A glutamate on one of the target's helices is the most distinctive residue of this site: four side chains from the starting antibody's heavy chain gather around it. The target is a short chain dehydrogenase from Rhizobium, shown here as a sequence that may be one domain of the protein. The binder is an antibody Fv, a paired VH and VL. Structures and binding effects alike are computed, not measured: each verdict reflects how a structure prediction model rates the modelled interface.

Target sequence: MQLKDKAVLITGAAGEIGKAATKAFHDQGANLVLVDLNKDALEAMSAELGLEPDRSVVIAADVSKETEVQNFVASTKARFGKIDLFFNNAGAEGKTGPCYKLPLHNNYISNRKSF

Starting design: VH: QVQLQESGAELVRPGASVKLSCKASGYTSTYYLMNWVKQRPGQGLEWIGNINPKDGKTNYNQKFKDKATLTVDKSSNTAYIQLSSPTSEDSAVYYCTRRVFTFVYWGQGTTLTVSA VL: DIQLTQSPALMSASPGEKVTMTCSASSSVYEVYWYQQKPRSSPKPWIYLTSILESGVPARFSGSGSGTSYSLTISSMEAEDAATYYCQQYRQSPYTFGGGTKLELK

Predicted structure:
Amino acid sequence: MQLKDKAVLITGAAGEIGKAATKAFHDQGANLVLVDLNKDALEAMSAELGLEPDRSVVIAADVSKETEVQNFVASTKARFGKIDLFFNNAGAEGKTGPCYKLPLHNNYISNRKSF
Amino acid sequence: QVQLQESGAELVRPGASVKLSCKASGYTSTYYLMNWVKQRPGQGLEWIGNINPKDGKTNYNQKFKDKATLTVDKSSNTAYIQLSSPTSEDSAVYYCTRRVFTFVYWGQGTTLTVSA
Amino acid sequence: DIQLTQSPALMSASPGEKVTMTCSASSSVYEVYWYQQKPRSSPKPWIYLTSILESGVPARFSGSGSGTSYSLTISSMEAEDAATYYCQQYRQSPYTFGGGTKLELK
């Protein structure tokens, strides 16, 4: 699996694009941290996709609030030791393109600057 | 939404076996372990064990392995805790809890009183 | 077994005071979960994954820590915050709780 042992943080995870990215990263063996404002949608998506509990962390958070972002980034690092990829789907993404929607082979390393 | 509804309060005599229930509803209740927690009056929380509702497999805190028996009825989405040979030390509130990934849900608790 | 030791067991605070309570693990855990419990009520999930507030938890609450040392902080005490707080670990069975910190309004 190309992303085995990689920690992938996904914001807007319960949206259509976020759900597709979640499945793609999960199928590649990634450890996932899934962030969305809507708790019920996160639970429904996680069950629908059959996410492995040992490789998946779900967080209900508002990405517009700096303190909440700091907290879920810290939780990711505590649980998995690192953040290898940051798929900032909930951010102010003003441009569209295949690489932002399906970053399976791209290493979009985030150090939280895209927030 | 996940909801856990526990059975009503029980008053039993010492030695009379008792069985408490927890009915689960909401998201995919058959995929997630059901945990049981004990709280004596004015005391803290003790994890008793859990049960997998799909196959009935249990994991017990060693302290409770000779006291508590956890079972499930898959057809009704109901988990049970049976207490053998109750004593006054078993008088407590018993909670069922469920963890769905990182989200934790609690029942309202069942008060068990073992009369002297 | 991983033991969680909460300190202090009992504390009081006046409205507006900063409150800090601790949860110490006998061996390293990934995170802790905090619960608020008021008399005659079930524990309420309060903070998960060490620092993430449950829905409806006031922003004056925060959690922090790593490894064996964790804390819950209230930046400015309010009367409604008087309760008993428990921490729990989910690293390994038995999934133990701390002994609780009872917070009273002074």

Numbering runs sequentially along each chain as shown. Binder residues carry the prefix H: or L:, and residues without a prefix belong to the target. The glutamate is E43, which meets H:Y27, H:V100, H:F103 and H:Y105. Its helix also supplies K39, held by a salt bridge from L:E54. Beside it runs a strand, S56 to A60, where H:F101, H:T102, L:Y48, L:L49 and L:I52 settle. A second helix offers N71, F72, S75 and R79 to the light chain.

Design 1: H:T102→M

The mutation H:T102→M is predicted to impair binding severely, so the starting design remains the current lead. In CDR-H3, H:T102 packs against V57 and its side chain hydrogen-bonds to the backbone of V58. The methionine holds no steady contact with the target, although H:F101 picks up K39 and E43. A likely reason is that methionine has no hydroxyl to replace the lost hydrogen bond.

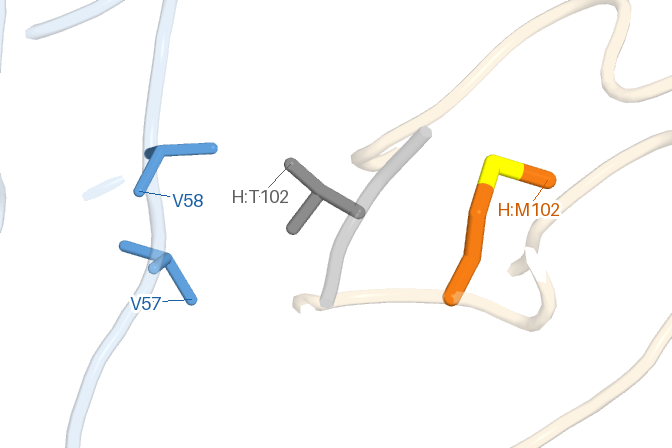
H:T102→M near target V57 and V58, with the old side chain in gray, the new one in orange and the target residues in blue. Here and below, any dashes link polar atoms that lie close in one sampled model; only those that persist from model to model count as bonds in the text.

Design 2: H:F103→H and H:Y105→L

This pair of CDR-H3 mutations brings a large predicted loss, and neither is kept. H:F103 lies against K39, E43 and V58; the histidine keeps the first two but not V58. H:Y105 hydrogen-bonds to E43, and the leucine has no steady contact in its place. Leucine cannot form that side-chain hydrogen bond, which may contribute, but the two effects are not separated.

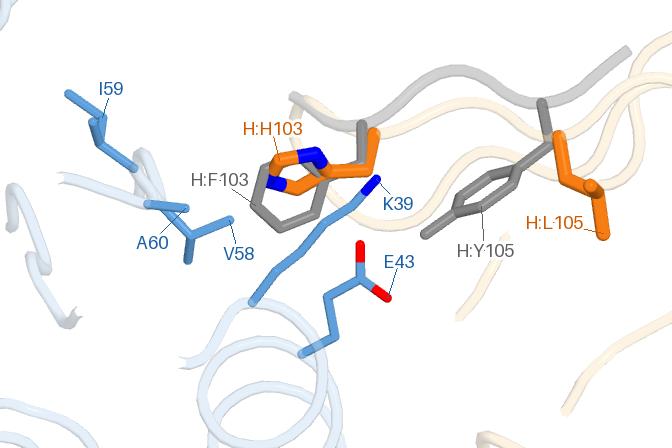
H:F103→H and H:Y105→L beside target K39, E43 and V58.

Design 3: H:F103→M and H:Y105→W

With H:F103→M and H:Y105→W together, the modelled interface deteriorates sharply, and the current lead stands. The same contacts are at stake: K39, E43 and V58 for the phenylalanine, E43 for the tyrosine. The model does not place either new side chain reliably, so their contacts cannot be read. Methionine lacks an aromatic ring, a possible factor, though the tryptophan may matter as well.

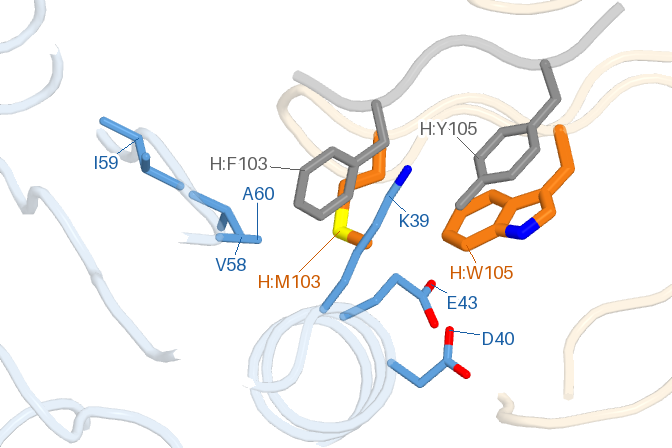
H:F103→M and H:Y105→W near target K39, E43 and V58.

Design 4: H:F101→H and H:T102→D

Here H:F101→H and H:T102→D are combined, and binding is predicted to be much weaker; the lead is unchanged. H:F101 covers S46, L51, P53, S56 and V58, while H:T102 holds V57 and the V58 backbone. Neither replacement has a dependable modelled position. Aspartate would bring a charge to the spot where threonine packs on nonpolar V57, a plausible handicap, but the histidine's share is unknown.

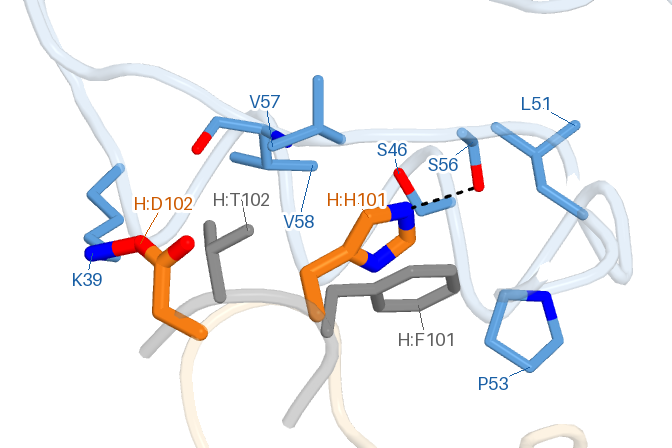
H:F101→H and H:T102→D around target L51, P53, V57 and V58.

Design 5: H:T102→L and H:F103→R

A large predicted loss follows when H:T102→L and H:F103→R are made together, and both are dropped. The threonine's contacts with V57 and V58 and the phenylalanine's with K39, E43 and V58 are all put at risk, since the model settles on no trustworthy placement for either new residue. Leucine, like methionine, has no hydroxyl to offer the V58 backbone. This pair alone cannot say which mutation does more harm.

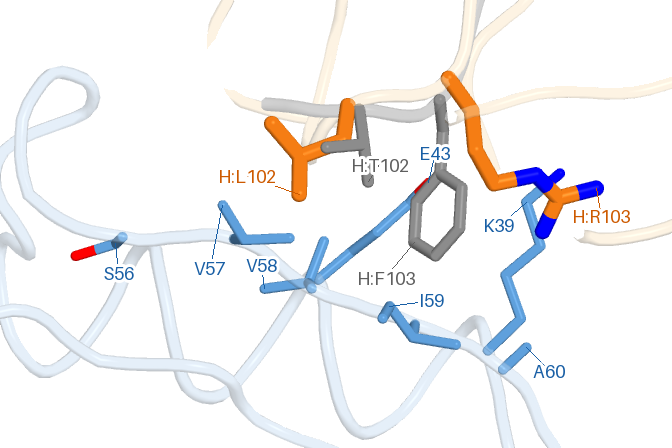
H:T102→L and H:F103→R laid onto the earlier design's pose, near target K39, E43, V57 and V58.

Design 6: H:F103→R

On its own, H:F103→R is also predicted to impair binding severely, and the lead stays put. The arginine is therefore enough to cause a large loss without the leucine of the previous design, whose own effect remains open. Its position is again unreliable in the model. Phenylalanine packs beside K39, so a second positive charge there may be unwelcome, even with E43 close by.

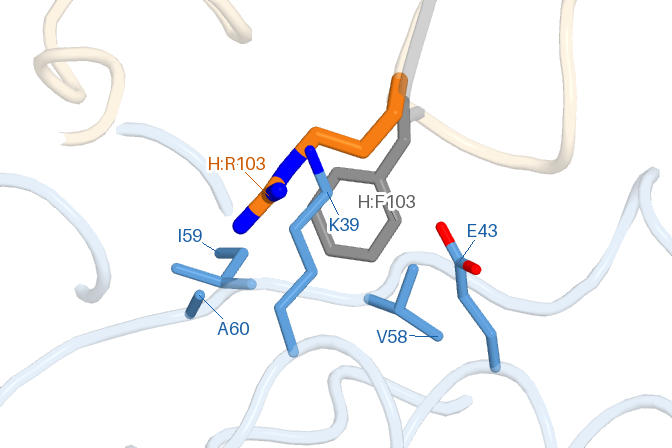
H:F103→R laid onto the earlier design's pose, beside target K39, E43 and V58.

Design 7: L:Y30→H and L:E31→M

These two CDR-L1 mutations, L:Y30→H and L:E31→M, produce a much poorer predicted interface and are not carried forward. L:Y30 packs on R79, and L:E31 makes only slight contact with it. Afterwards the histidine just grazes A78, while the methionine lies against R79. Losing a negative charge beside an arginine may hurt, though the tyrosine's loss could count too.

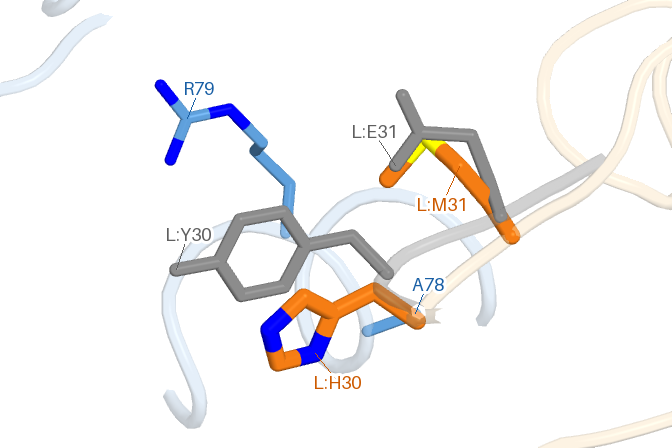
L:Y30→H and L:E31→M near target A78 and R79.

Design 8: H:V104→T

The mutation H:V104→T is predicted to improve binding and becomes part of the current lead. The valine, in CDR-H3, has no steady target contact; the threonine's side chain hydrogen-bonds to E43. In CDR-H1, H:Y31 also comes to rest on P53. The added hydroxyl, able to bond with a charged glutamate where valine cannot, is the simplest explanation.

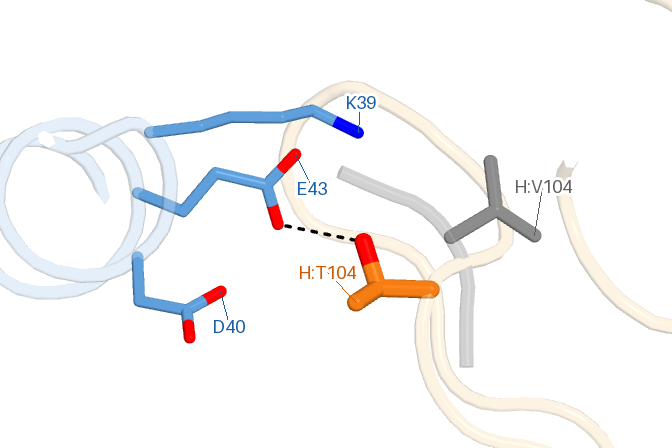
H:V104→T near target K39, D40 and E43, with the old binder laid onto the new pose.

Design 9: H:V100→W

Adding H:V100→W leaves predicted binding about level, so the lead with H:T104 is retained. In that lead H:V100 packs on S46 and A47; the tryptophan reaches E43 as well. The pose shifts, however: H:F101 gains S46, L51 and E52 but loses V57, and H:T102 loses hydrogen bonds to K39 and E43. The larger ring's extra contact may be offset by these losses.

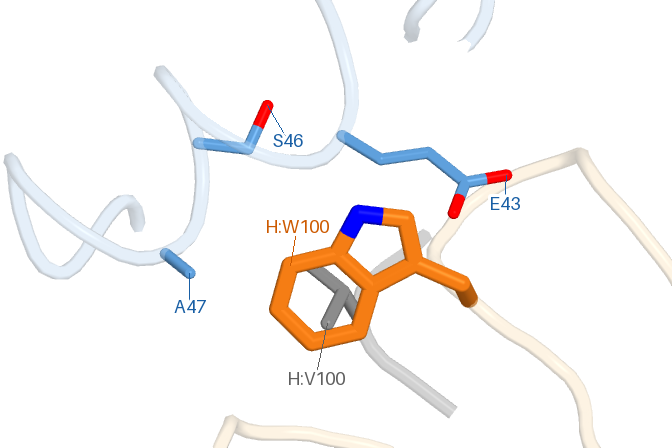
H:V100→W over target E43, S46 and A47.

Design 10: H:V100→W and L:Y30→R

The tryptophan returns, now with L:Y30→R, and the modelled interface improves; both mutations join the current lead. H:W100 packs on E43, S46 and A47 and also hydrogen-bonds to S46. L:R30 still packs on R79, as the tyrosine does, despite carrying the same charge. Since the tryptophan alone is about neutral, the gain points to the arginine or to the pairing, but L:Y30→R is not tested alone and the contacts do not explain its benefit.

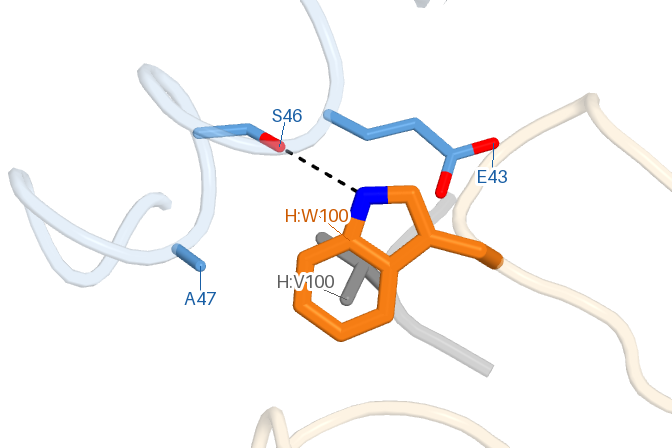
H:V100→W, one of this design's two mutations, over target E43, S46 and A47.

Design 11: H:F101→Q

Predicted binding hardly changes with H:F101→Q, and the mutation is not adopted. The phenylalanine spans S46, L51, E52, P53, S56 and V58. The glutamine packs only on V58, but its side chain hydrogen-bonds to the V58 backbone and its own backbone bonds to E43. H:T102 loses its bond to V58 as the pose shifts. Polar contacts may roughly compensate for the lost packing.

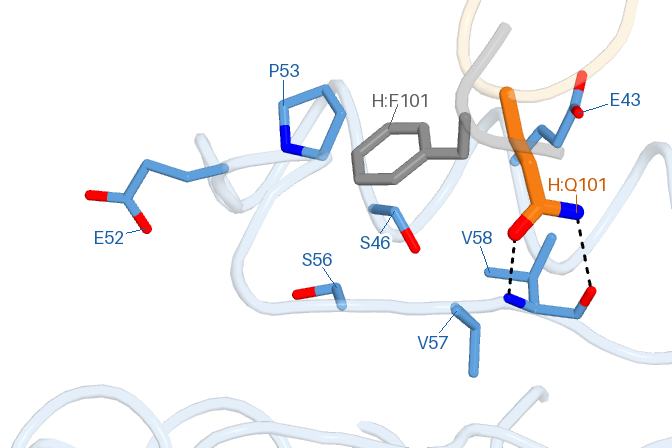
H:F101→Q near target E43, P53, S56 and V58.

Design 12: L:E31→R

Reversing the charge with L:E31→R causes a large predicted loss, and the current lead keeps its glutamate. In this lead L:E31 forms a salt bridge with R79. The model gives the replacement arginine no reliable position. Two positive charges would probably repel where opposite charges attract.

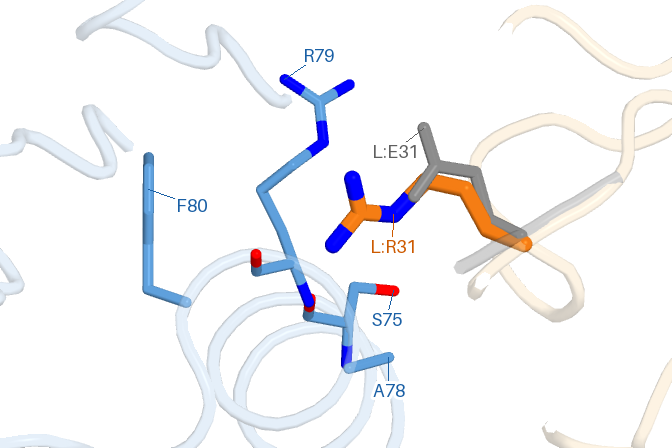
L:E31→R laid onto the earlier design's pose, near target R79.

Design 13: H:R99→S

For H:R99→S the model sees no real difference in binding, so the lead is unchanged. The arginine, at the start of the CDR-H3 tip, sits close to the like-charged R79; the serine makes no steady contact. Relief from that repulsion may be balanced by losses elsewhere, because H:W100 gives up its hydrogen bond to S46 and H:F101 leaves S46 and L51.

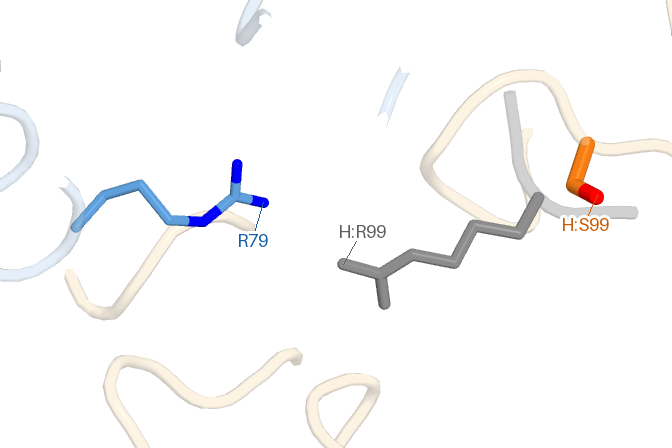
H:R99→S near target R79.

Design 14: H:W100→V and H:T102→D

Restoring valine through H:W100→V while adding H:T102→D is predicted to impair binding, and both are rejected. The valine keeps E43 but loses S46 and A47. The aspartate gains a salt bridge with K39, yet it gives up V57 and V58 and lies near E43, whose matching negative charge may work against it. The two contributions cannot be divided.

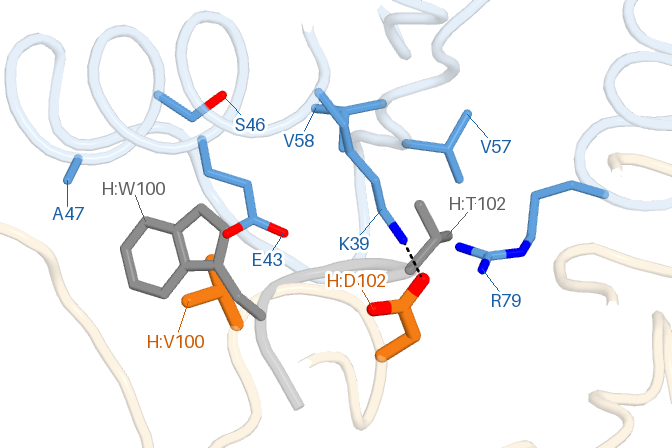
H:W100→V and H:T102→D around target K39, E43, S46 and V58.

Design 15: H:Y105→N and L:E54→D

H:Y105→N with L:E54→D gives about the same predicted binding, and the lead is kept as it is. The tyrosine's packing and hydrogen bond at E43 disappear, and the shorter aspartate has only marginal contact with K39 in place of the glutamate's salt bridge. H:W100 also loses S46. The contacts do not explain why so much can go at so little predicted cost.

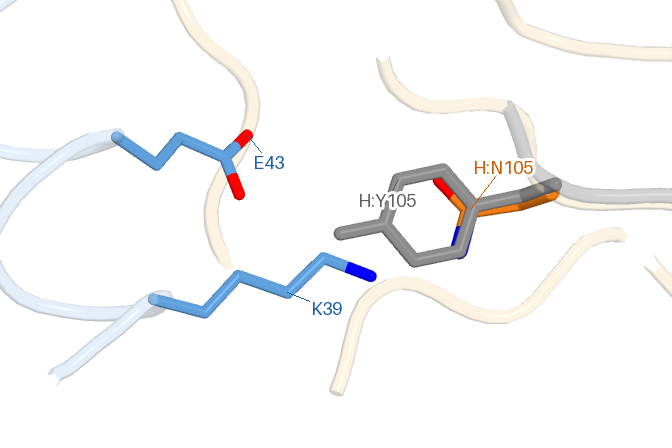
H:Y105→N, one of this design's two mutations, near target K39 and E43.

Design 16: H:S29→F

The CDR-H1 mutation H:S29→F is predicted to weaken binding greatly and goes no further. The serine only brushes A47, and the phenylalanine finds no steady contact. H:Y105 loses its hydrogen bond to E43, and H:W100 its bond to S46. A bulky nonpolar ring may fit poorly where a small polar residue sits, but the contacts alone do not account for so large a drop.

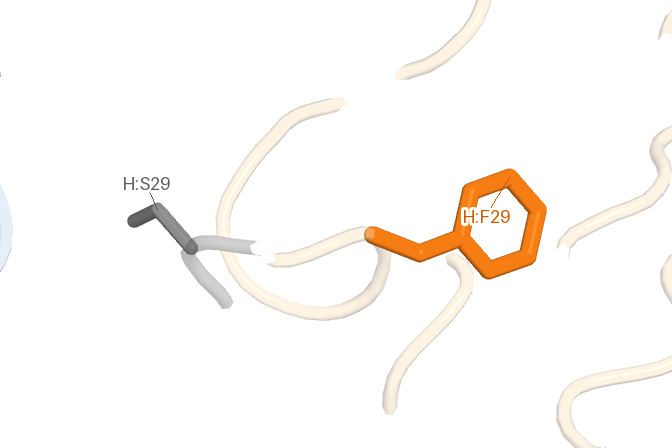
H:S29→F with the old binder laid onto the new pose, where no target residue lies close enough to be drawn.

Design 17: H:F103→W and L:S51→P

Together, H:F103→W and L:S51→P bring a predicted gain, and both enter the lead. The tryptophan packs on the same residues as the phenylalanine: K39, L42, E43, V58 and I59. In CDR-L2, the proline likewise keeps its packing and backbone hydrogen bond at N71. L:Y48 gains I59, while L:L49 loses S75. A larger aromatic surface may help, but neither mutation is isolated.

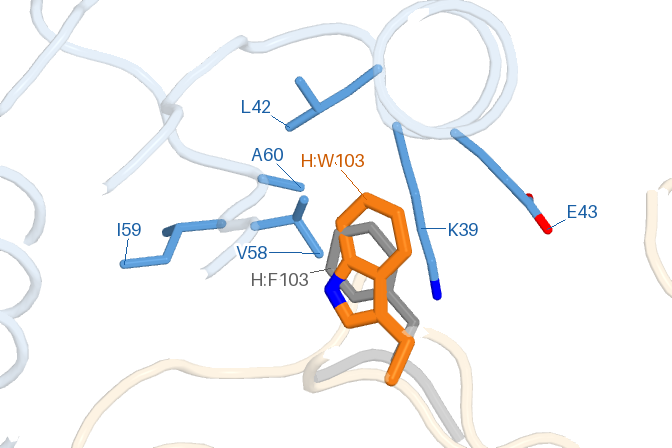
H:F103→W, one of this design's two mutations, against target K39, L42, E43, V58 and I59.

What this target wants

The last lead is the best design overall, with a large predicted improvement over the start. It carries H:V100→W, H:F103→W, H:V104→T, L:Y30→R and L:S51→P.

Final design: VH: QVQLQESGAELVRPGASVKLSCKASGYTSTYYLMNWVKQRPGQGLEWIGNINPKDGKTNYNQKFKDKATLTVDKSSNTAYIQLSSPTSEDSAVYYCTRRWFTWTYWGQGTTLTVSA VL: DIQLTQSPALMSASPGEKVTMTCSASSSVREVYWYQQKPRSSPKPWIYLTPILESGVPARFSGSGSGTSYSLTISSMEAEDAATYYCQQYRQSPYTFGGGTKLELK

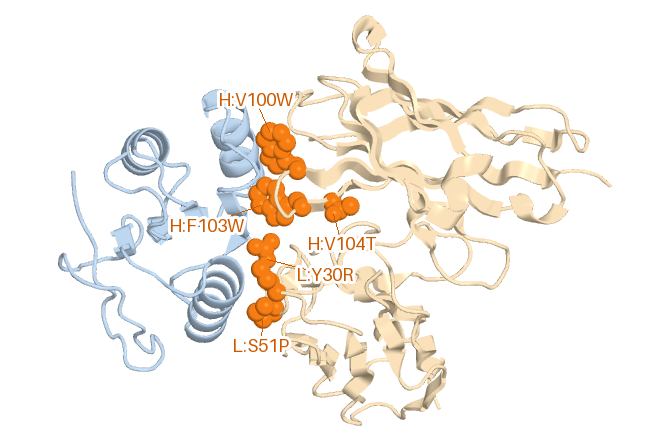
The whole final complex, with the target in pale blue, the binder in pale orange and the changed side chains as orange spheres.

The predictions favor a CDR-H3 that lies across the E43 helix and the neighboring strand. H:103 wants a broad aromatic: arginine alone is costly, histidine and methionine fail in company, and tryptophan appears in a gain shared with L:S51→P. H:102 favors threonine, whose side chain serves both V57 and the V58 backbone; methionine alone loses heavily, and designs with leucine or aspartate also fall. Threonine at H:104 helps by itself, although its bond to E43 is not among the final contacts.

Other positions are more forgiving. H:101 accepts phenylalanine or glutamine, and H:99 arginine or serine. Tryptophan at H:100 is neutral alone but belongs to a better pair with L:R30. The contacts of H:Y105 and L:E54 look useful, yet the design that weakens both holds level.

On the light chain, an acidic residue at L:31 suits R79, and arginine there is best avoided. L:30 is less clear, since its arginine is never tested alone. L:Y48, L:L49 and L:I52 line the strand and the second helix throughout but are never varied, so their importance is only inferred. Finally, the predictions favor keeping H:29 small.